Target, the quinol monooxygenase YgiN from Actinomycetes: MNDTSGRHYLVLAEYLPEEGRTAEVLALLGELAEASRAEPGNLGYRFHRDAERPDRILIVEHYTDAAAFQAHRDSEHFRRIGAGRILPLLAERTVTAYEGPV

Starting binder, a nanobody (VHH): QVQLQESGGGLVQAGGSLRLSCAASGSKFSIIVMGWYRQAPGKEREFVAGIIDDGFTNYADSVKGRFTISRDNDTVYLQMNSLKPEDTAVYYCAAVFDLSGGPDKIRKYWGQGTQVTVSS

Co-folded model of the target and the binder:
């Protein structure tokens, strides 16, 4: 099945929690994912542990466009959970956004 | 060279109050979140309270209703009321900086800690 239609904005976020904090970050990501999937412009939100580096987490997010991703960043749930609780538990964080496919 | 300087710790009887402060200096970058953690002897450092750059606050369940976090520019405060002996710990300030001009690269810094001792 081809599921590329309607996907216009892909976000990849890689988190490295502080030592011993991975379970707490995963629990908070569960809460954030549920709230994020309810956003009008969110098309998907999944998070995954790296099989070879199990304290690394990859978050795969799909949005209708860049404005929908900005609305996610500005949301109450992102500010409360993402910025307020998750970021202080991370040793490293990277976020990359891609437009496509068209 | 970022520096975080805590102050306001001390000895207090149970039921008393203390106010901690932490000033961040030495960086041109924005602070996304500031917070307080604590570490009792023989225990792991645990989250106490945090405040993000738009004013949202979070608290550990063990301190809700007793502690209040607030922030003025690059200084964070922790008002601690109704203190209990189990609040005895070294309290550490932490700040998460935005290194990229956006939230895609961060760095966290710790203060050196201030002792809070609550006698019964």
């Amino acid at each position: 099945m081809n599921d590329t239609s309607g996907r216009h904005y892909l976000v990849l976020a890689e988190y490295l929690p502080e030592e011993g904090r991975t379970a707490e970050v995963l629990a908070l990501l569960g809460e954030l994912a549920e709230a994020s999937r309810a956003e009008p412009g969110n098309l998907g939100y999944r998070f995954h542990r790296d099989a070879e580096r199990p304290d690394r987490i990859l978050i795969v997010e799909h949005y209708t466009d860049a404005a929908a991703f900005q609305a996610h960043r500005d949301s109450e749930h992102f500010r409360r959970i993402g910025a307020g609780r998750i970021l202080p538990l991370l040793a490293e964080r990277t976020v990359t956004a891609y437009e496509g496919p068209v | 060279q970022v520096q975080l300087q805590e102050s306001g710790g001390g000895l207090v009887q149970a039921g008393g109050s203390l106010r901690l402060s932490c000033a961040a200096s030495g960086s041109k970058f924005s602070i996304i979140v500031m917070g307080w953690y604590r570490q009792a002897p023989g225990k792991e450092r645990e989250f106490v309270a945090g405040i993000i750059d738009d004013g949202f606050t979070n608290y550990a369940d063990s301190v809700k209703g007793r502690f209040t976090i607030s922030r003025d520019n690059d200084t964070v405060y922790l008002q601690m009321n109704s203190l209990k002996p189990e609040d005895t710990a070294v309290y550490y300030c932490a700040a998460v900086f935005d290194l990229s001009g956006g939230p895609d690269k961060i760095r966290k810094y710790w203060g050196q800690g201030t002792q809070v001792t609550v006698s019964s």

The site spanned a helical stretch of the target around R79 to P88, the strand running from A91 to V95, and nearby E18 and R21. The starting binder met the helical part with CDR1, CDR2 and framework residues, and laid CDR3 along the strand. Residues are numbered sequentially along each chain, not by an antibody scheme. All structures and outcomes here were computed by prediction, and real binding may differ.

## Variant 1: V33->L + F56->L

Binder V33, in CDR1, rested against target P88, and F56, in CDR2, lay against target R79. When both leucines were introduced, the prediction was tighter binding, and this became the running best.

L33 reached target L87 as well as P88, while L56 stayed on R79. Binder F47, N58 and I106 picked up packing on target P88, G84 and L87 respectively, although I52 left R79. The longer side chain at 33 may have filled the nonpolar patch better, but this variant could not separate the two replacements.

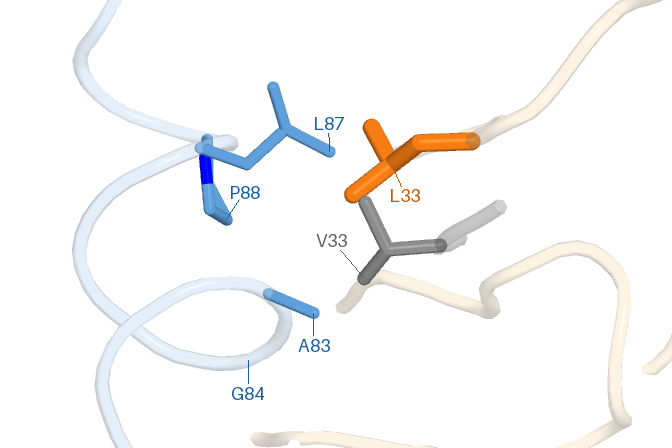
V33->L near target A83, G84, L87 and P88, with the old side chain in gray, the new one in orange and target residues in blue. Only one of the repeated predictions is pictured each time, with dashes for its possible hydrogen bonds; some don't hold up in repeat predictions, and the text doesn't count them.

## Variant 2: D104->H

Binder D104, in CDR3, formed salt bridges with target R73 and R93, and both packed against and shared a backbone hydrogen bond with target V95. With D104->H, the binder was predicted to grip the target worse, so aspartate stayed.

H104 kept only the backbone bond. Binder L56 also came off target R79, and K108 lost its backbone bond to target A91. A largely neutral histidine was probably a poor substitute for a negative charge beside arginines.

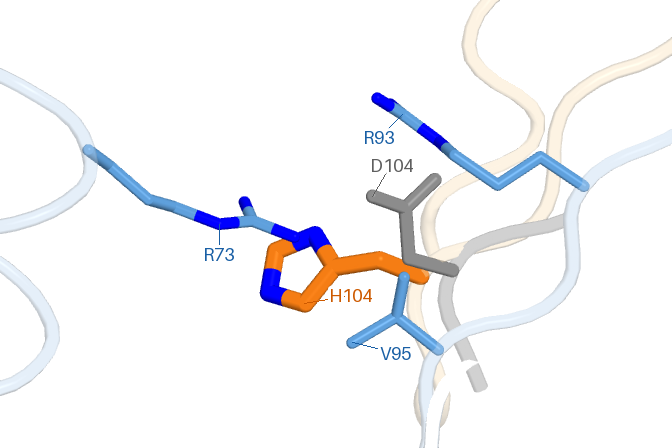
D104->H with target R73, R93 and V95.

## Variant 3: L56->F + D104->E

Binder L56 lay on target R79, and D104 engaged target R73, R93 and V95. Where L56->F + D104->E was made, predicted affinity slipped, and neither replacement was kept.

The model could not place this binder reliably, leaving no new contacts to read. Glutamate preserves the charge but may carry it too far out; the returning phenylalanine could also have been responsible.

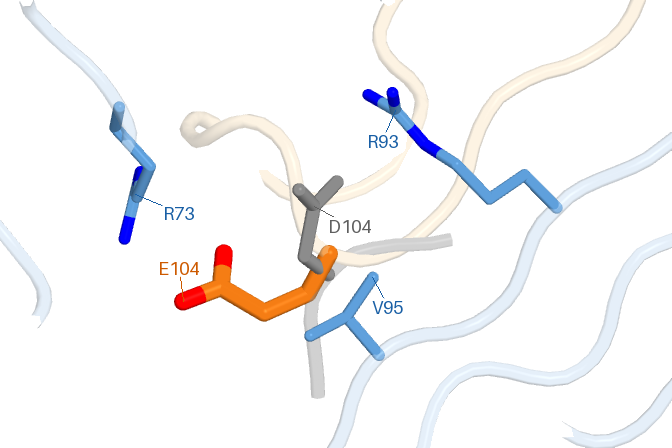
D104->E with target R73, R93 and V95.

## Variant 4: N58->T

Binder N58, in CDR2, sat against target G84 and hydrogen-bonded to its backbone. Assessed with N58->T, the binder outperformed the running best in the prediction and took its place.

T58 made the same contacts, so they do not explain the gain. A compact, less flexible threonine may hold its hydroxyl against the exposed glycine backbone at a lower cost in lost motion.

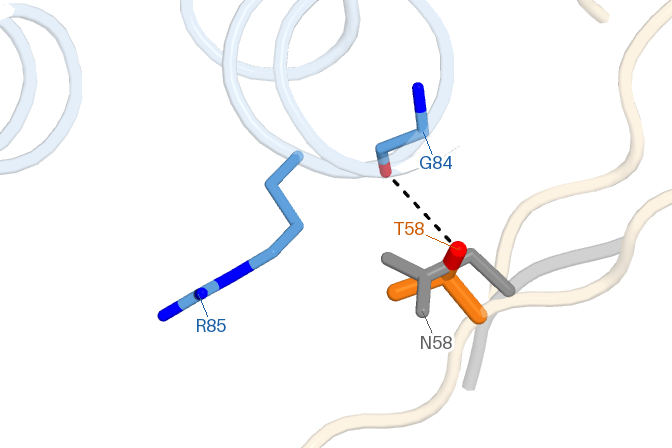
N58->T with target G84 and R85.

## Variant 5: I106->L

Binder I106, in CDR3, touched target L87, E92 and R93, and its backbone bonded to that of R93. Introducing I106->L gave tighter predicted binding, and the leucine was carried forward.

L106 kept L87, R93 and the backbone bond but left E92, while binder I32 eased away from target L87. No added contact accounted for the improvement. Leucine branches farther from the backbone than isoleucine, which perhaps suited the space between helix and strand.

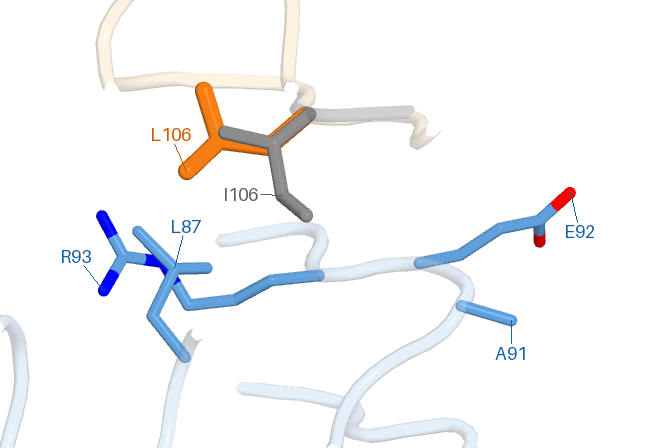
I106->L with target L87, A91, E92 and R93.

## Variant 6: D104->G

In the running best, binder D104 paired with target R73 and held V95 through both packing and a backbone bond. With D104->G, the modelled binder gripped the target far worse, and the replacement was dropped.

Only the backbone bond to V95 survived. Losing the salt bridge and packing likely mattered, and glycine may also have loosened the loop.

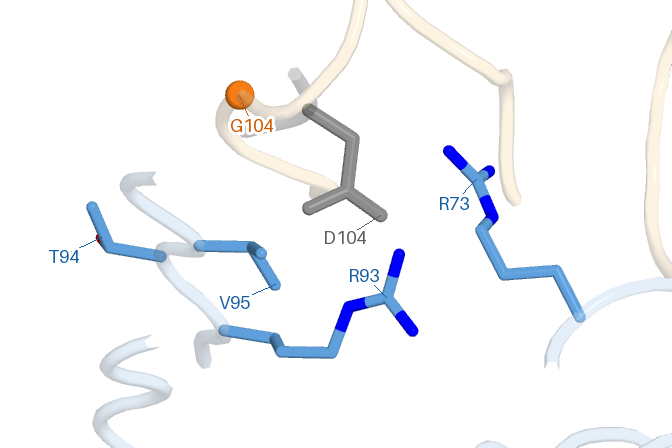
D104->G with target R73, R93, T94 and V95.

## Variant 7: D104->K

This replacement reversed the charge of binder D104, the partner of target R73 and neighbor of V95. Where it was made, computed affinity fell steeply, and the running best stood.

No dependable pose emerged. Lysine would probably be repelled by target R73 and R93, consistent with the histidine and glycine results in suggesting that this spot favors an acid.

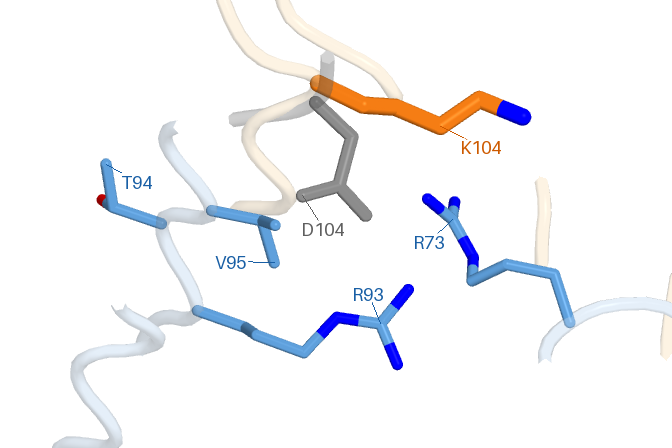
D104->K, laid onto the earlier design's pose, with target R73, R93, T94 and V95.

## Variant 8: L106->W

Binder L106 nestled against target L87 and R93, with a backbone bond to R93. Assessed with tryptophan there, the binder was predicted to underperform the running best by a wide margin, so leucine remained.

Its placement on the target became uncertain. The indole ring was probably too bulky for a space that had accommodated leucine and isoleucine, and may have pushed CDR3 off the strand.

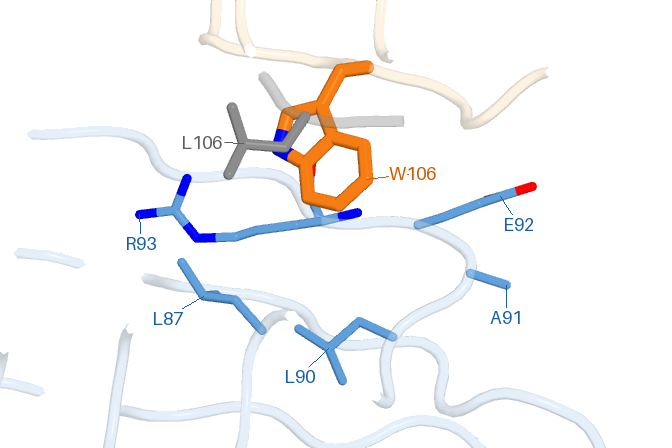
L106->W with target L87, L90, A91, E92 and R93.

## Variant 9: I52->R

Binder I52, in CDR2, covered target A83. When I52->R was introduced, the model showed much looser binding, and it was not adopted.

R52 only grazed A83, and binder D54 lost its salt bridge to target R79. Arginine likely traded away a nonpolar contact while adding positive charge close to R79, disturbing the neighboring pair.

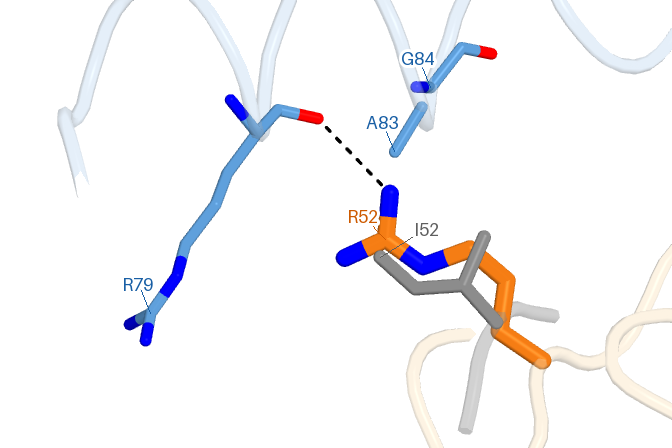
I52->R with target R79, A83 and G84.

## Variant 10: I32->M + L106->E

Binder I32, in CDR1, lightly brushed target L87, while L106 packed against L87 and R93. With I32->M + L106->E, the binder was expected to grip the target far worse, and both were discarded.

M32 did reach L87. E106 kept the backbone bond and formed a salt bridge with target R93, and binder K105 gained packing and a salt bridge with target E92. However, the leucine's packing disappeared, along with binder R45's bond to target R21, D104's backbone bond to target V95 and K108's packing on target A91. The new charge pairs apparently did not repay these losses, though neither replacement was tested alone.

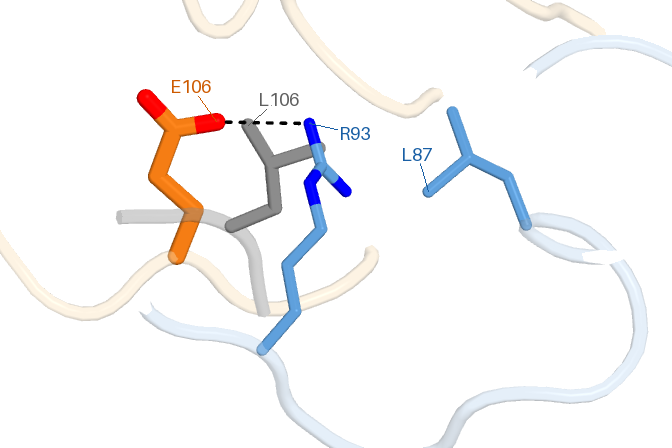
L106->E with target L87 and R93.

## Variant 11: T58->Q

Binder T58 hydrogen-bonded to the backbone of target G84. Where T58->Q was made, predicted affinity dropped sharply, so threonine was retained.

Q58 lost that bond and merely skimmed target G84 and R85. Since both asparagine and threonine had made the bond, glutamine was probably too long to position its polar group there.

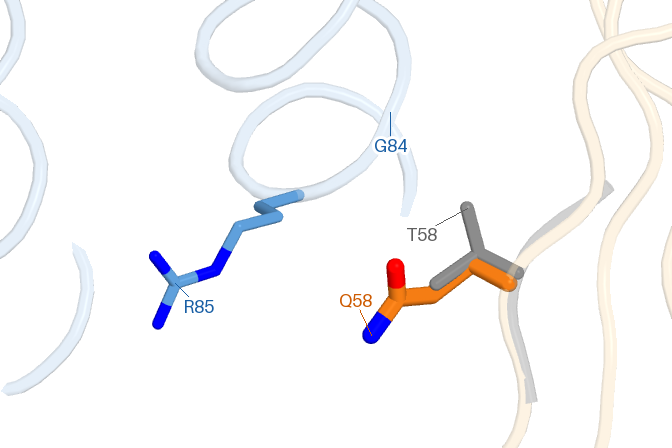
T58->Q with target G84 and R85.

## Variant 12: R107->I

Binder R107, in CDR3, formed a salt bridge with target E92. Assessed with R107->I, the binder fell far short of the running best in the prediction, and arginine stayed.

The model found no trustworthy arrangement for the complex. Isoleucine cannot pair with a glutamate, so the lost charge may have left this part of CDR3 poorly anchored.

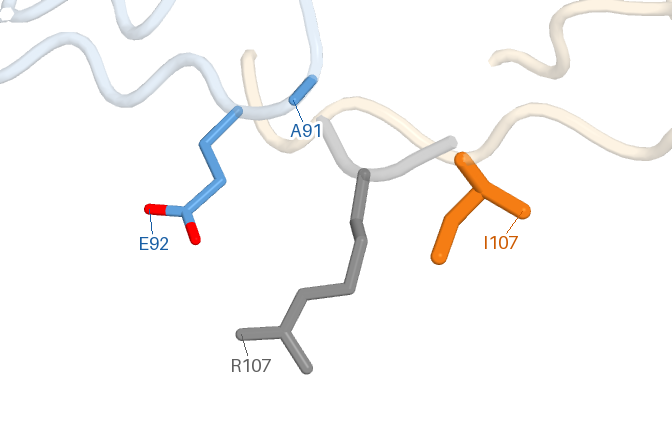
R107->I with target A91 and E92.

## Variant 13: P103->T

Binder P103, in CDR3, made only glancing contact with target R73 and V95. Introducing P103->T led to tighter predicted binding and a new running best.

T103 hydrogen-bonded to target R73 and made a backbone-mediated hydrogen bond with R93. Threonine offers a hydroxyl that proline lacks and relaxes the ring's constraint on the backbone, which plausibly let the loop settle against these arginines.

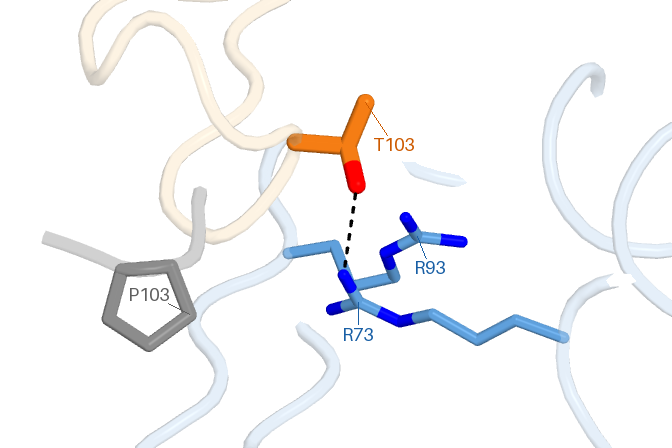
P103->T, with the old binder laid onto the new pose, beside target R73 and R93.

## Variant 14: L33->P + I52->A

Binder L33 lay across target L87 and P88, and I52 covered target A83. With L33->P + I52->A, the predicted grip was far worse, and the pair was set aside.

The binder could not be positioned with confidence. Both replacements shortened nonpolar side chains facing the helical stretch, and proline may also have distorted the binder's backbone. Their separate shares were unknown.

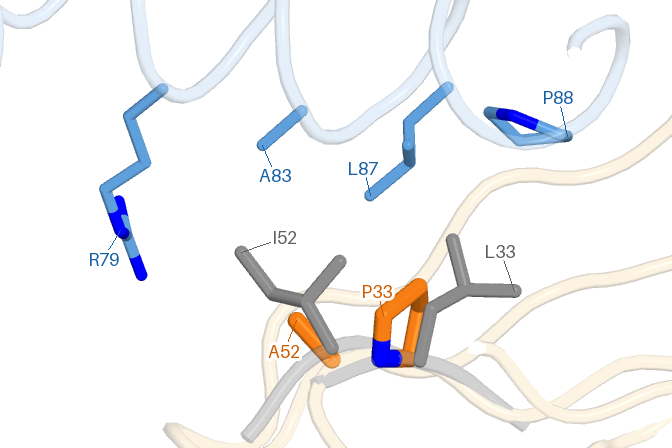
L33->P + I52->A, laid onto the earlier design's pose, with target R79, A83, L87 and P88.

## Variant 15: L33->V

This replacement restored the starting valine in place of binder L33, which touched target L87 and P88. Where it was made, modelled affinity declined greatly, and leucine was kept.

The resulting pose was too uncertain to interpret. In the starting design valine had reached P88 but not L87, so it was probably too short. This single replacement showed that leucine mattered in the current design and suggested that it had contributed to the gain in variant 1.

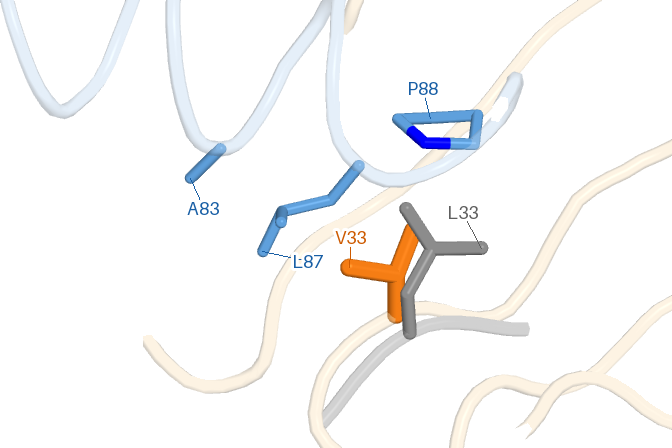
L33->V with target A83, L87 and P88.

## Variant 16: L33->I + L56->V

Binder L33 contacted target L87 and P88, and L56 leaned on target R79. Assessed with L33->I + L56->V, the binder was computed to underperform the running best badly, and neither was carried forward.

No reliable binding geometry was found. Both new residues branch right next to the backbone and may lack leucine's reach or shape. That would fit the valine result at 33, but the replacement at 56 could have contributed too.

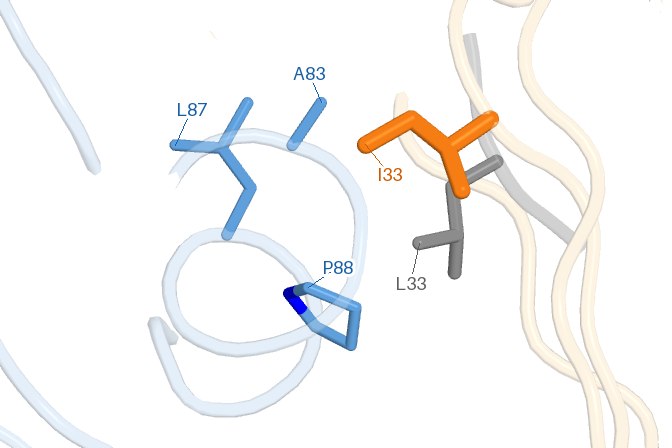
L33->I with target A83, L87 and P88.

## Variant 17: L106->I + K108->V

Binder L106 packed against target L87 and R93. Binder K108, also in CDR3, formed a salt bridge with target E18, hydrogen-bonded to the backbones of P88 and L90, and held A91 through packing and a backbone bond. When both replacements were introduced, the prediction was much looser binding, leaving the running best unchanged.

The model did not settle on a credible complex. Isoleucine at 106 had supported a pose in earlier designs, so the loss of lysine's long, charged side chain was the likelier main cause, although no variant isolated it.

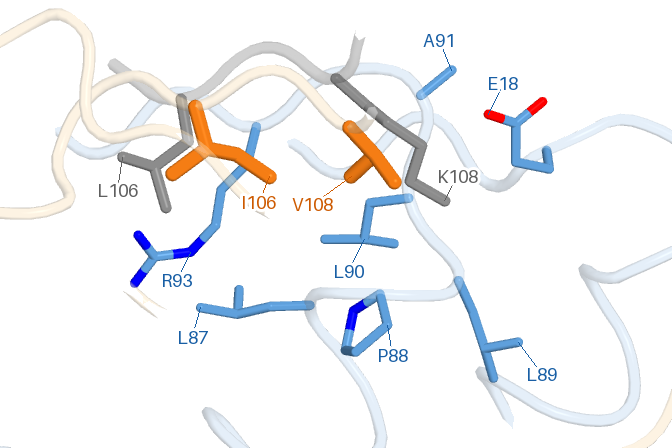
L106->I + K108->V with target E18, L87, P88, L89, L90, A91 and R93.

## The final design and what the target favors

The best design overall was variant 13: QVQLQESGGGLVQAGGSLRLSCAASGSKFSIILMGWYRQAPGKEREFVAGIIDDGLTTYADSVKGRFTISRDNDTVYLQMNSLKPEDTAVYYCAAVFDLSGGTDKLRKYWGQGTQVTVSS

It carried V33->L + F56->L + N58->T + P103->T + I106->L. It was predicted to bind far better than the start, with a confidently modelled interface.

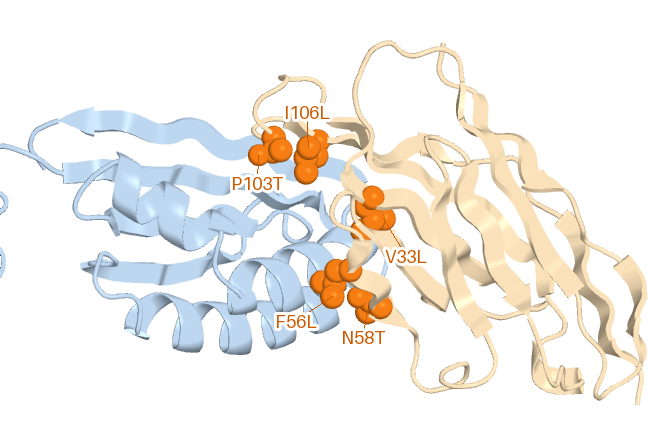
The whole final complex, with the target in pale blue, the binder in pale orange and side chains that differ from the start as orange spheres.

On the helical stretch, the predictions favored medium-sized aliphatic side chains: binder L33 on target L87 and P88, L106 on L87 and R93, and I52 on A83. A short polar residue at binder 58, with threonine the best tried, suited the backbone of target G84. Binder L56 and D54 met target R79, and framework Y37 and F47 flanked target P88, though none of these was varied alone.

Along the strand, the predictions favored CDR3 backbone bonds to target A91, R93 and V95, supported by matching polar side chains. Binder T103 and D104 engaged target R73, R107 paired with target E92, and K108 reached target E18 and nearby backbone.

The predictions argued against removing or reversing those charges, placing arginine at binder 52, shortening 33, lengthening 58 to glutamine, or putting a bulky ring at 106. Extra salt bridges did not rescue the variant that gave up packing on target L87 at position 106, so charge pairs appeared most useful alongside a well-fitted nonpolar patch.